User: The target is a SoxS family regulatory protein from Enterobacteriaceae.

Target sequence: MAHQDIIQTLTEWIDDHIDQPLNIDVVAKKSGYSKWYLQRMFRTVKRQTLGEYIRQRRLLMAAKELRNTQRPIFDIAMDYGYVSQQTFSRVFRREFDRTPTDYRHHA

Starting binder: NYEEFMKHLSSVFTEVFDKAPEGESEEEMIKKMLLAIYEVLKEYDPELAQMVKDIYENGNPKEIKEFADYFLSLGFNFSINLDELEQ

Predicted starting complex, target first:
Amino acid sequence: MAHQDIIQTLTEWIDDHIDQPLNIDVVAKKSGYSKWYLQRMFRTVKRQTLGEYIRQRRLLMAAKELRNTQRPIFDIAMDYGYVSQQTFSRVFRREFDRTPTDYRHHA
Amino acid sequence: NYEEFMKHLSSVFTEVFDKAPEGESEEEMIKKMLLAIYEVLKEYDPELAQMVKDIYENGNPKEIKEFADYFLSLGFNFSINLDELEQ
């Protein structure tokens, strides 16, 4: 119960900072728990690891930005933690069945 | 290979976290994790596995935590960057 509230608050903070560097030390400090206890709590509440969660949220937020802005796809990919547009496009196509360009321009 | 090792390690982390008893101390969980890490490492890097075993058996609490923290950070970084590794 208390763990659910803690994780909910943390995920809201993660969403607000998703385009910034998020390492395990930074996230644990925000949560008020050790990185070990945090990973355990996160696994229990979300049934996925913290790293998996952040990775998935970054892709979702990048998709939102593709449709809500005209920013270059390269810049969006870099802002959400991809080292190359090539990797971003490959992952995006795998998850959305469309390229980032196609997704941006066709509902 | 590195990806195969990290996937095996990630599976071990998940198992240890999922099976941790209610009320178990962080120190107890960390020591269980080091033992599990050792069992995985034996197949991939026997020299590093021996170092982990030595720390598990003979390390002071600071040494144990530092070694365990290294692997926790490694697993987190692998998870968050998995897309970069799958070419």

All structures and binding effects here are computed estimates, untested by experiment.

For the first trial, characterise the effect of the binder swap I80Q.

Expert: Predicted binding is essentially unaltered, so the starting design remains the baseline. I80, in the binder's fourth helix, rests against target I54. Glutamine keeps that contact, reaches G51 and hydrogen-bonds to R58 and the L22 backbone. These bonds may only repay the cost of taking a polar group out of water.

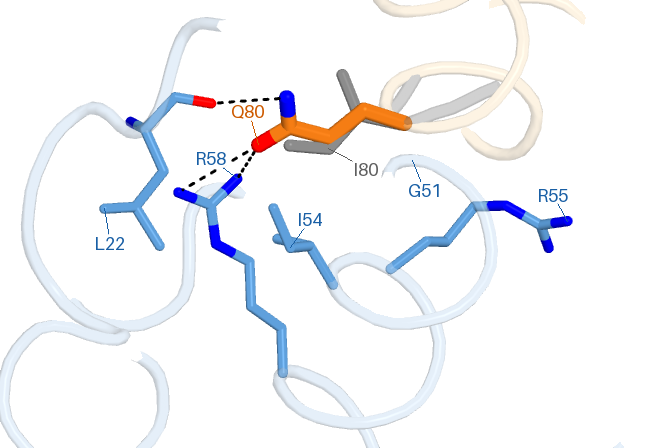
I80Q near target L22, I54 and R58, with the old side chain gray, the new one orange and target residues blue. Throughout, dashed lines are the polar contacts of just the one model drawn; the description keeps to bonds found in a majority of the models.

User: What is your best estimate for D69W+S79Y?

Expert: It greatly weakens predicted binding and is dropped. In the baseline, binder D69 forms a salt bridge with target K35 and a hydrogen bond with W36, while S79 sits against target G51. The variant cannot be placed reliably. Lost charge pairing or crowding by either aromatic ring could be responsible.

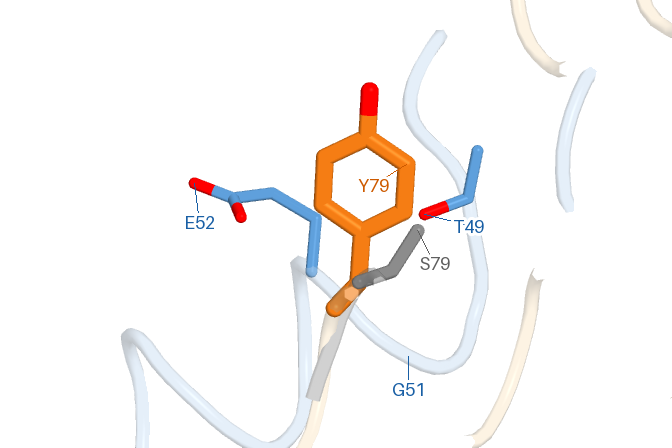
S79Y beside target T49, G51 and E52.

User: Does A68F+Q87M hold the target more tightly?

Expert: Seemingly not; its modelled grip loosens sharply, so the baseline stays. Binder A68 touches target W36, while the terminal Q87 only grazes target T87 and R90. No dependable pose emerges. Phenylalanine may crowd W36, but neither swap is tried alone.

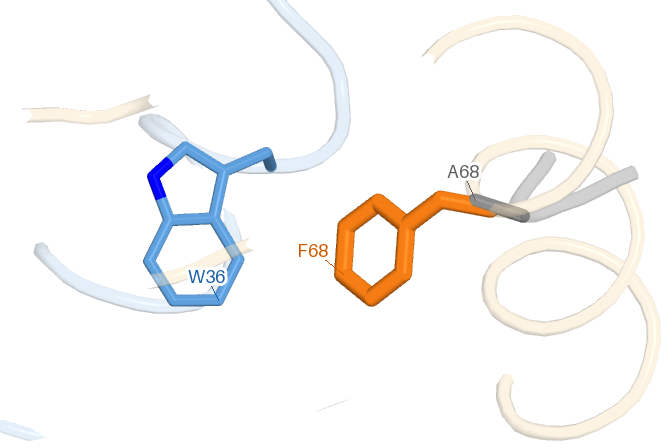
A68F next to target W36.

User: Does D83E leave binding intact?

Expert: No, it impairs predicted binding and is discarded. Binder D83 forms salt bridges with target R55 and R94 and hydrogen bonds with Y82 and R90. Glutamate retains only contact with target V91, and binder E84 and E86 lose hydrogen bonds too. The charge is unchanged, so the site apparently needs aspartate's shorter reach.

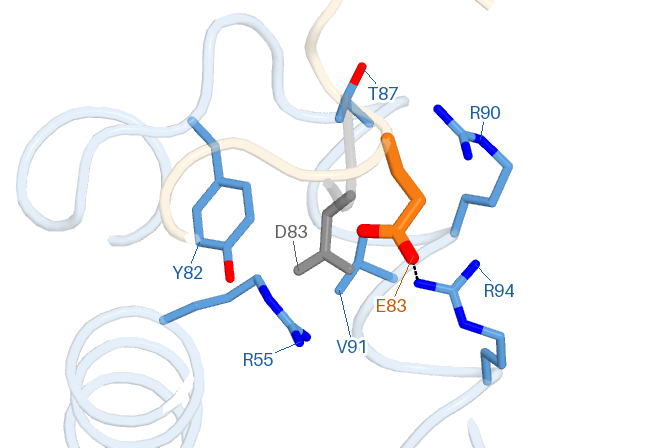
D83E among target R55, Y82, R90, V91 and R94.

User: How does F76Y affect binding?

Expert: Binding is expected to stay about level, and the baseline keeps phenylalanine. Binder F76 lies against target L22, N23, I24, L50, G51 and I54, a largely nonpolar patch. Tyrosine preserves most of this and hydrogen-bonds to the L22 backbone, while binder F13 loses target W36. Either ring seems to fit.

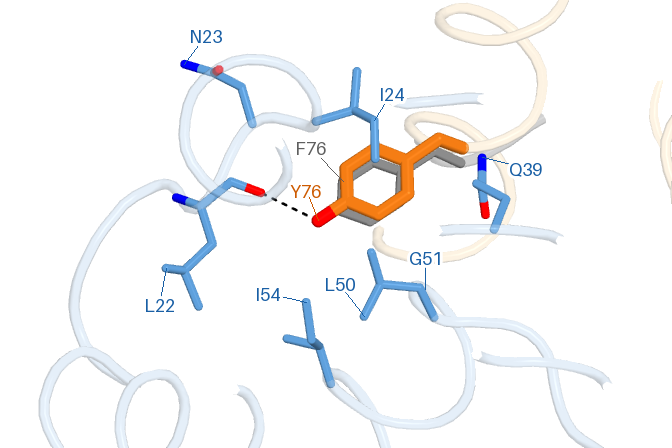
F76Y against target L22, I24, L50 and I54.

User: Would you estimate that A68G strengthens, weakens or preserves binding?

Expert: It strengthens binding, by this estimate, and enters the baseline. Alanine presses on target W36, whereas glycine scarcely reaches it. Binder E26 and M29, in the second helix, now engage target Y37, although binder D18 stops resting on target R43. Removing the methyl group may let the surfaces settle together better.

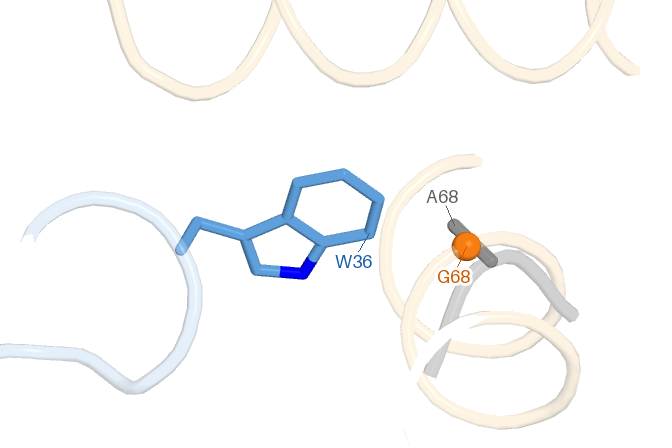
A68G beside target W36.

User: Is the grip any tighter with E24K+I30W?

Expert: Apparently not; it is predicted to be far looser, and both swaps are dropped. Binder loop residue E24 brushes target Y37 and R40, while lysine makes no lasting contact. Tryptophan touches target W36, as I30 does, but binder E26 and M29 lose target Y37. Extra bulk or positive charge near R40 could be to blame.

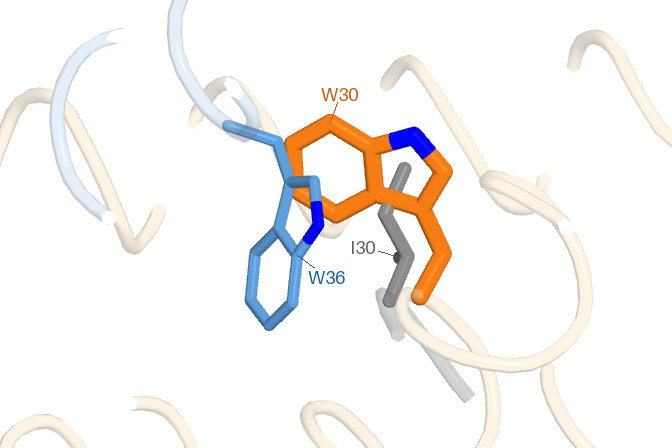
I30W against target W36.

User: Does binding survive D83P unharmed?

Expert: No, modelled binding is impaired, so aspartate stays. Proline gives up the salt bridges to target R55 and R94 and finds no stable contact, while binder E84 lets go of target V83. Proline has no charge and lacks a backbone NH, so it may also distort this end of the helix.

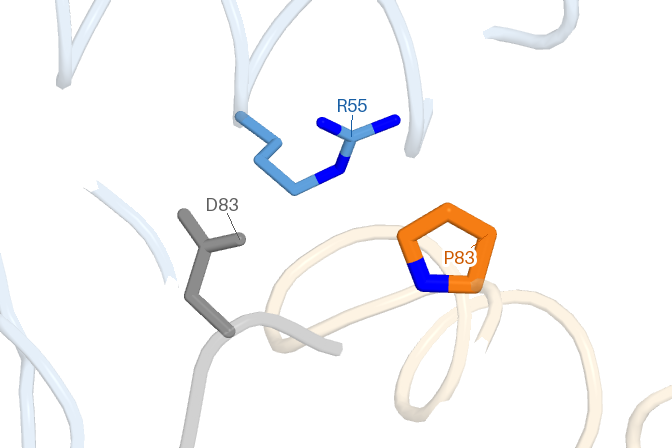
D83P near target R55, with the old binder laid onto the new pose.

User: Describe the effect of E24K+G68P.

Expert: Predicted binding suffers badly, and the baseline stands. Binder E24 and G68 only skim the target, yet the variant has no trustworthy pose. Proline could disrupt the fourth helix near target W36, or lysine could repel target R40. Both pairs containing E24K fare poorly, but neither isolates it.

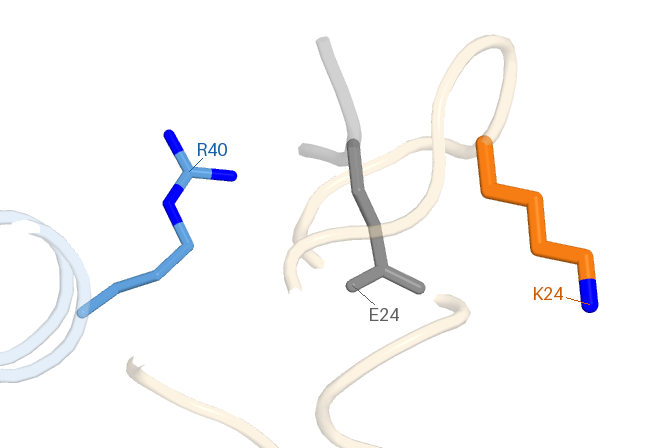
E24K near target R40, with the variant laid onto the baseline's pose.

User: Which way would you estimate A20E+D83F goes?

Expert: It weakens binding greatly, by this estimate, and is set aside. Binder A20, in a loop, rests on target R40, which glutamate hardly touches. F83 leans on target T87 and R90 but forfeits aspartate's salt bridges. A new bridge from binder E24 to target R40 apparently cannot compensate. The result fits the earlier losses at position 83, though A20E may contribute.

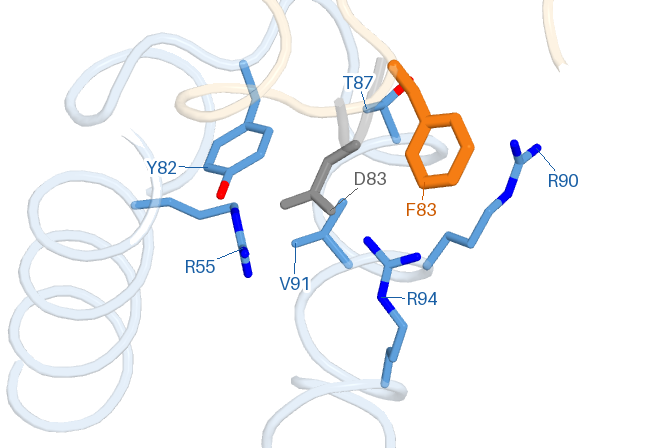
D83F among target R55, T87, R90 and R94.

User: Does the E84N variant hold on more firmly?

Expert: Seemingly yes; predicted binding improves, and the baseline adopts it. Binder E84 hydrogen-bonds to the backbone of target V83. Asparagine keeps that bond, adds one to the G81 backbone and trades contact with T87 for Y82, although binder D83 loses its bond to that tyrosine. An amide can both donate and accept hydrogen bonds, which probably suits this target loop's exposed backbone.

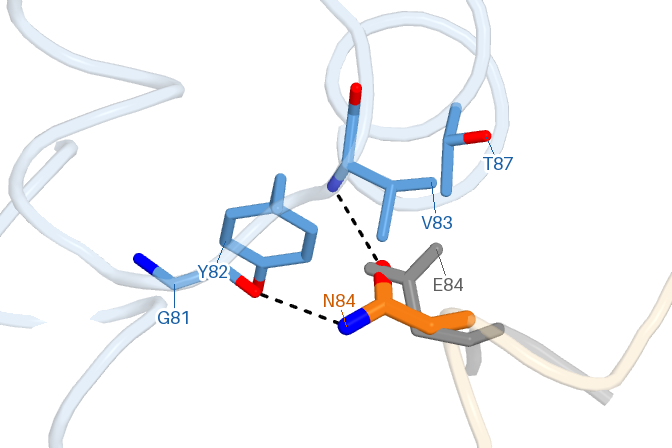
E84N beside target G81, Y82, V83 and T87.

User: Is binding preserved with S73N+G75V?

Expert: Yes, and it is predicted to improve, so both swaps join the baseline. Binder S73 barely reaches target I24 and K35, whereas the longer asparagine hydrogen-bonds to K35. Neither glycine nor valine at binder position 75 steadily touches the target, though valine might stiffen the helix. Binder F76 loses target L22. The gain cannot be assigned to either swap alone.

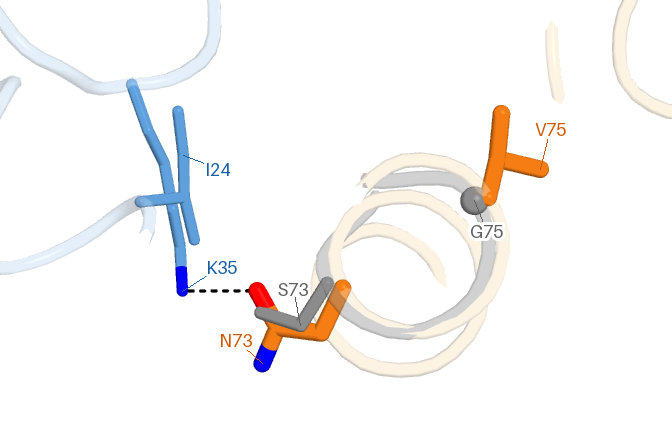
S73N+G75V, with target I24 and K35.

User: Characterise the effect of E24S+S79E.

Expert: Computed binding is about the same, so neither is kept. At binder position 24, serine stays as peripheral as glutamate. Binder S79 touches target G51 and hydrogen-bonds to the E52 backbone. Glutamate trades that bond for one to target T49, keeping the G51 contact and the binder's backbone bond to R55.

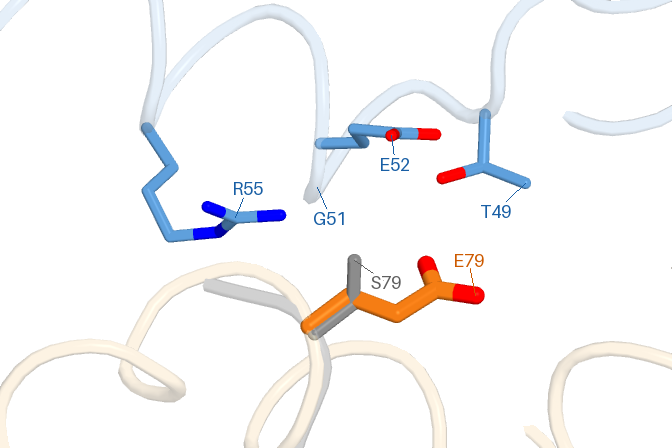
S79E among target T49, G51, E52 and R55.

User: What is your estimate for S79E alone?

Expert: It preserves binding, by this estimate, and the baseline is unchanged. Glutamate again bonds to target T49 in place of the E52 backbone, and here sits close to E52's negative charge. Repulsion may cancel any benefit. The matching outcomes suggest that E24S matters little.

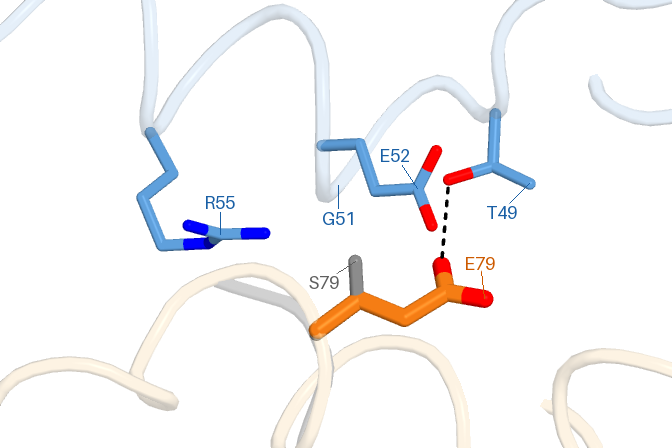
S79E on its own, near target T49 and E52.

User: Does I30L cling more tightly?

Expert: Seemingly not; its predicted grip loosens, and isoleucine stays. Both side chains touch target W36, but with leucine, binder M29 loses target R40. The two are equal in size and similarly nonpolar, so the different branching probably alters how the second helix sits.

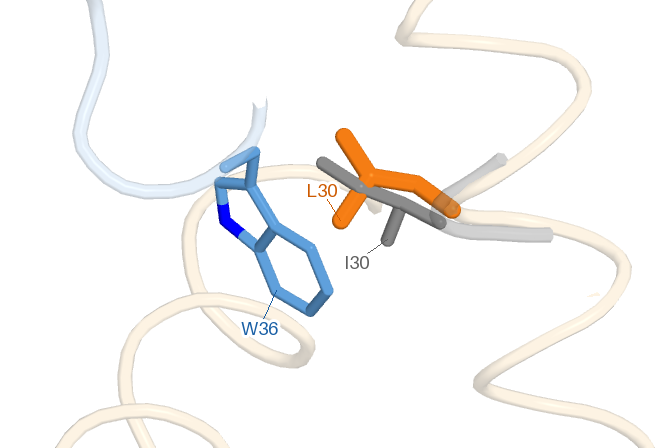
I30L against target W36.

User: Does I80V leave binding intact?

Expert: Yes, essentially untouched in the prediction, and it is not adopted. Valine keeps isoleucine's contact with target I54 and adds G51, while binder L72 gains target Q39. Together with I80Q, this suggests a tolerant position.

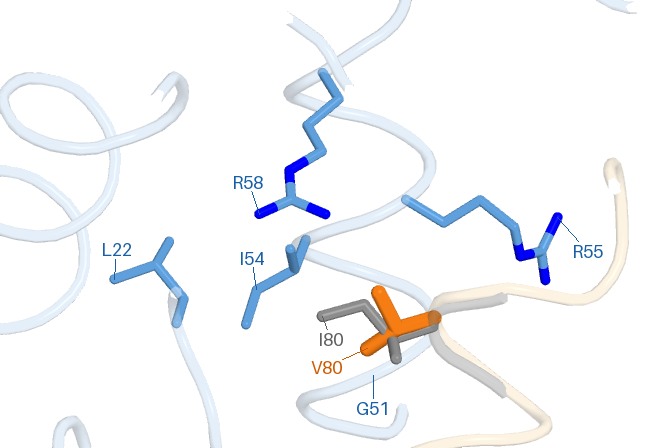
I80V near target G51 and I54.

User: What effect does E15D have?

Expert: Predicted binding is effectively unaltered, so the baseline stays. Neither acid at this position in the binder's first helix steadily contacts the target. Binder D18 regains a contact with target R43, with no evident benefit.

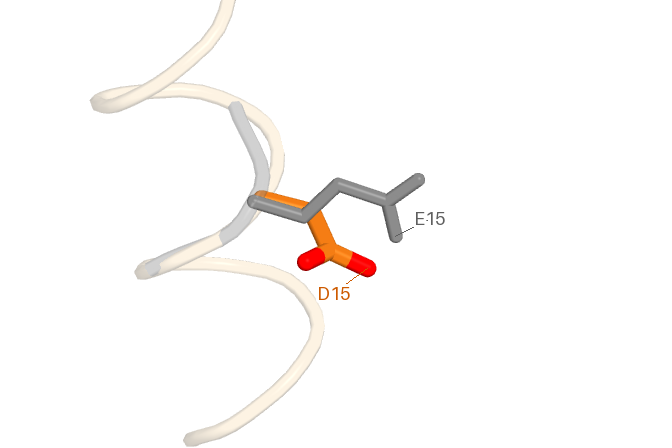
E15D, with no target residue close enough to be drawn.

User: Which design is best overall, and what does this target want?

Expert: The best carries A68G+S73N+G75V+E84N. It has a confidently modelled interface and is predicted to bind far better than the start.

Final binder: NYEEFMKHLSSVFTEVFDKAPEGESEEEMIKKMLLAIYEVLKEYDPELAQMVKDIYENGNPKEIKEFGDYFLNLVFNFSINLDNLEQ

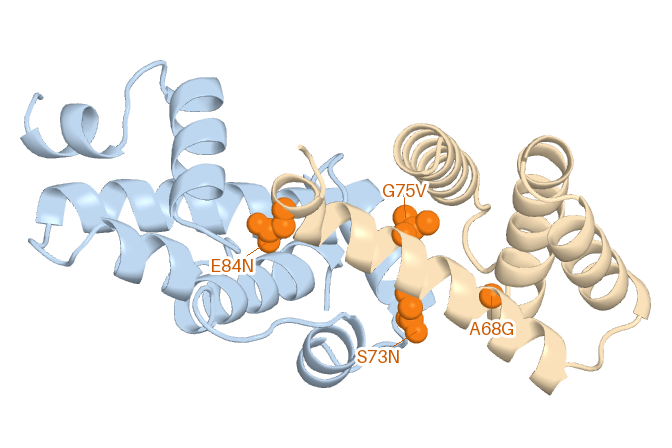
The final complex, with the target pale blue, the binder pale orange and side chains that differ from the start as orange spheres.

The predictions favor a nonpolar cradle for target W36, formed by binder F13, F17, M29, I30, M33 and L72, with isoleucine preferred to leucine at 30 and glycine to alanine at nearby 68. An aromatic ring at binder 76 covers target I24, L50 and I54.

Polar groups complete the modelled interface. Binder D83 pairs with target R55 and R94, N84 bonds to the backbone of target G81 and V83, and D69 and N73 meet target K35. Binder positions 15 and 80 tolerate the swaps tried, and 79 accepts glutamate.

The predictions argue against replacing D83, even with glutamate. Less certainly, since these swaps come only in pairs, they disfavor large aromatics at binder 30, 68, 69 or 79, proline at 68 and lysine at 24.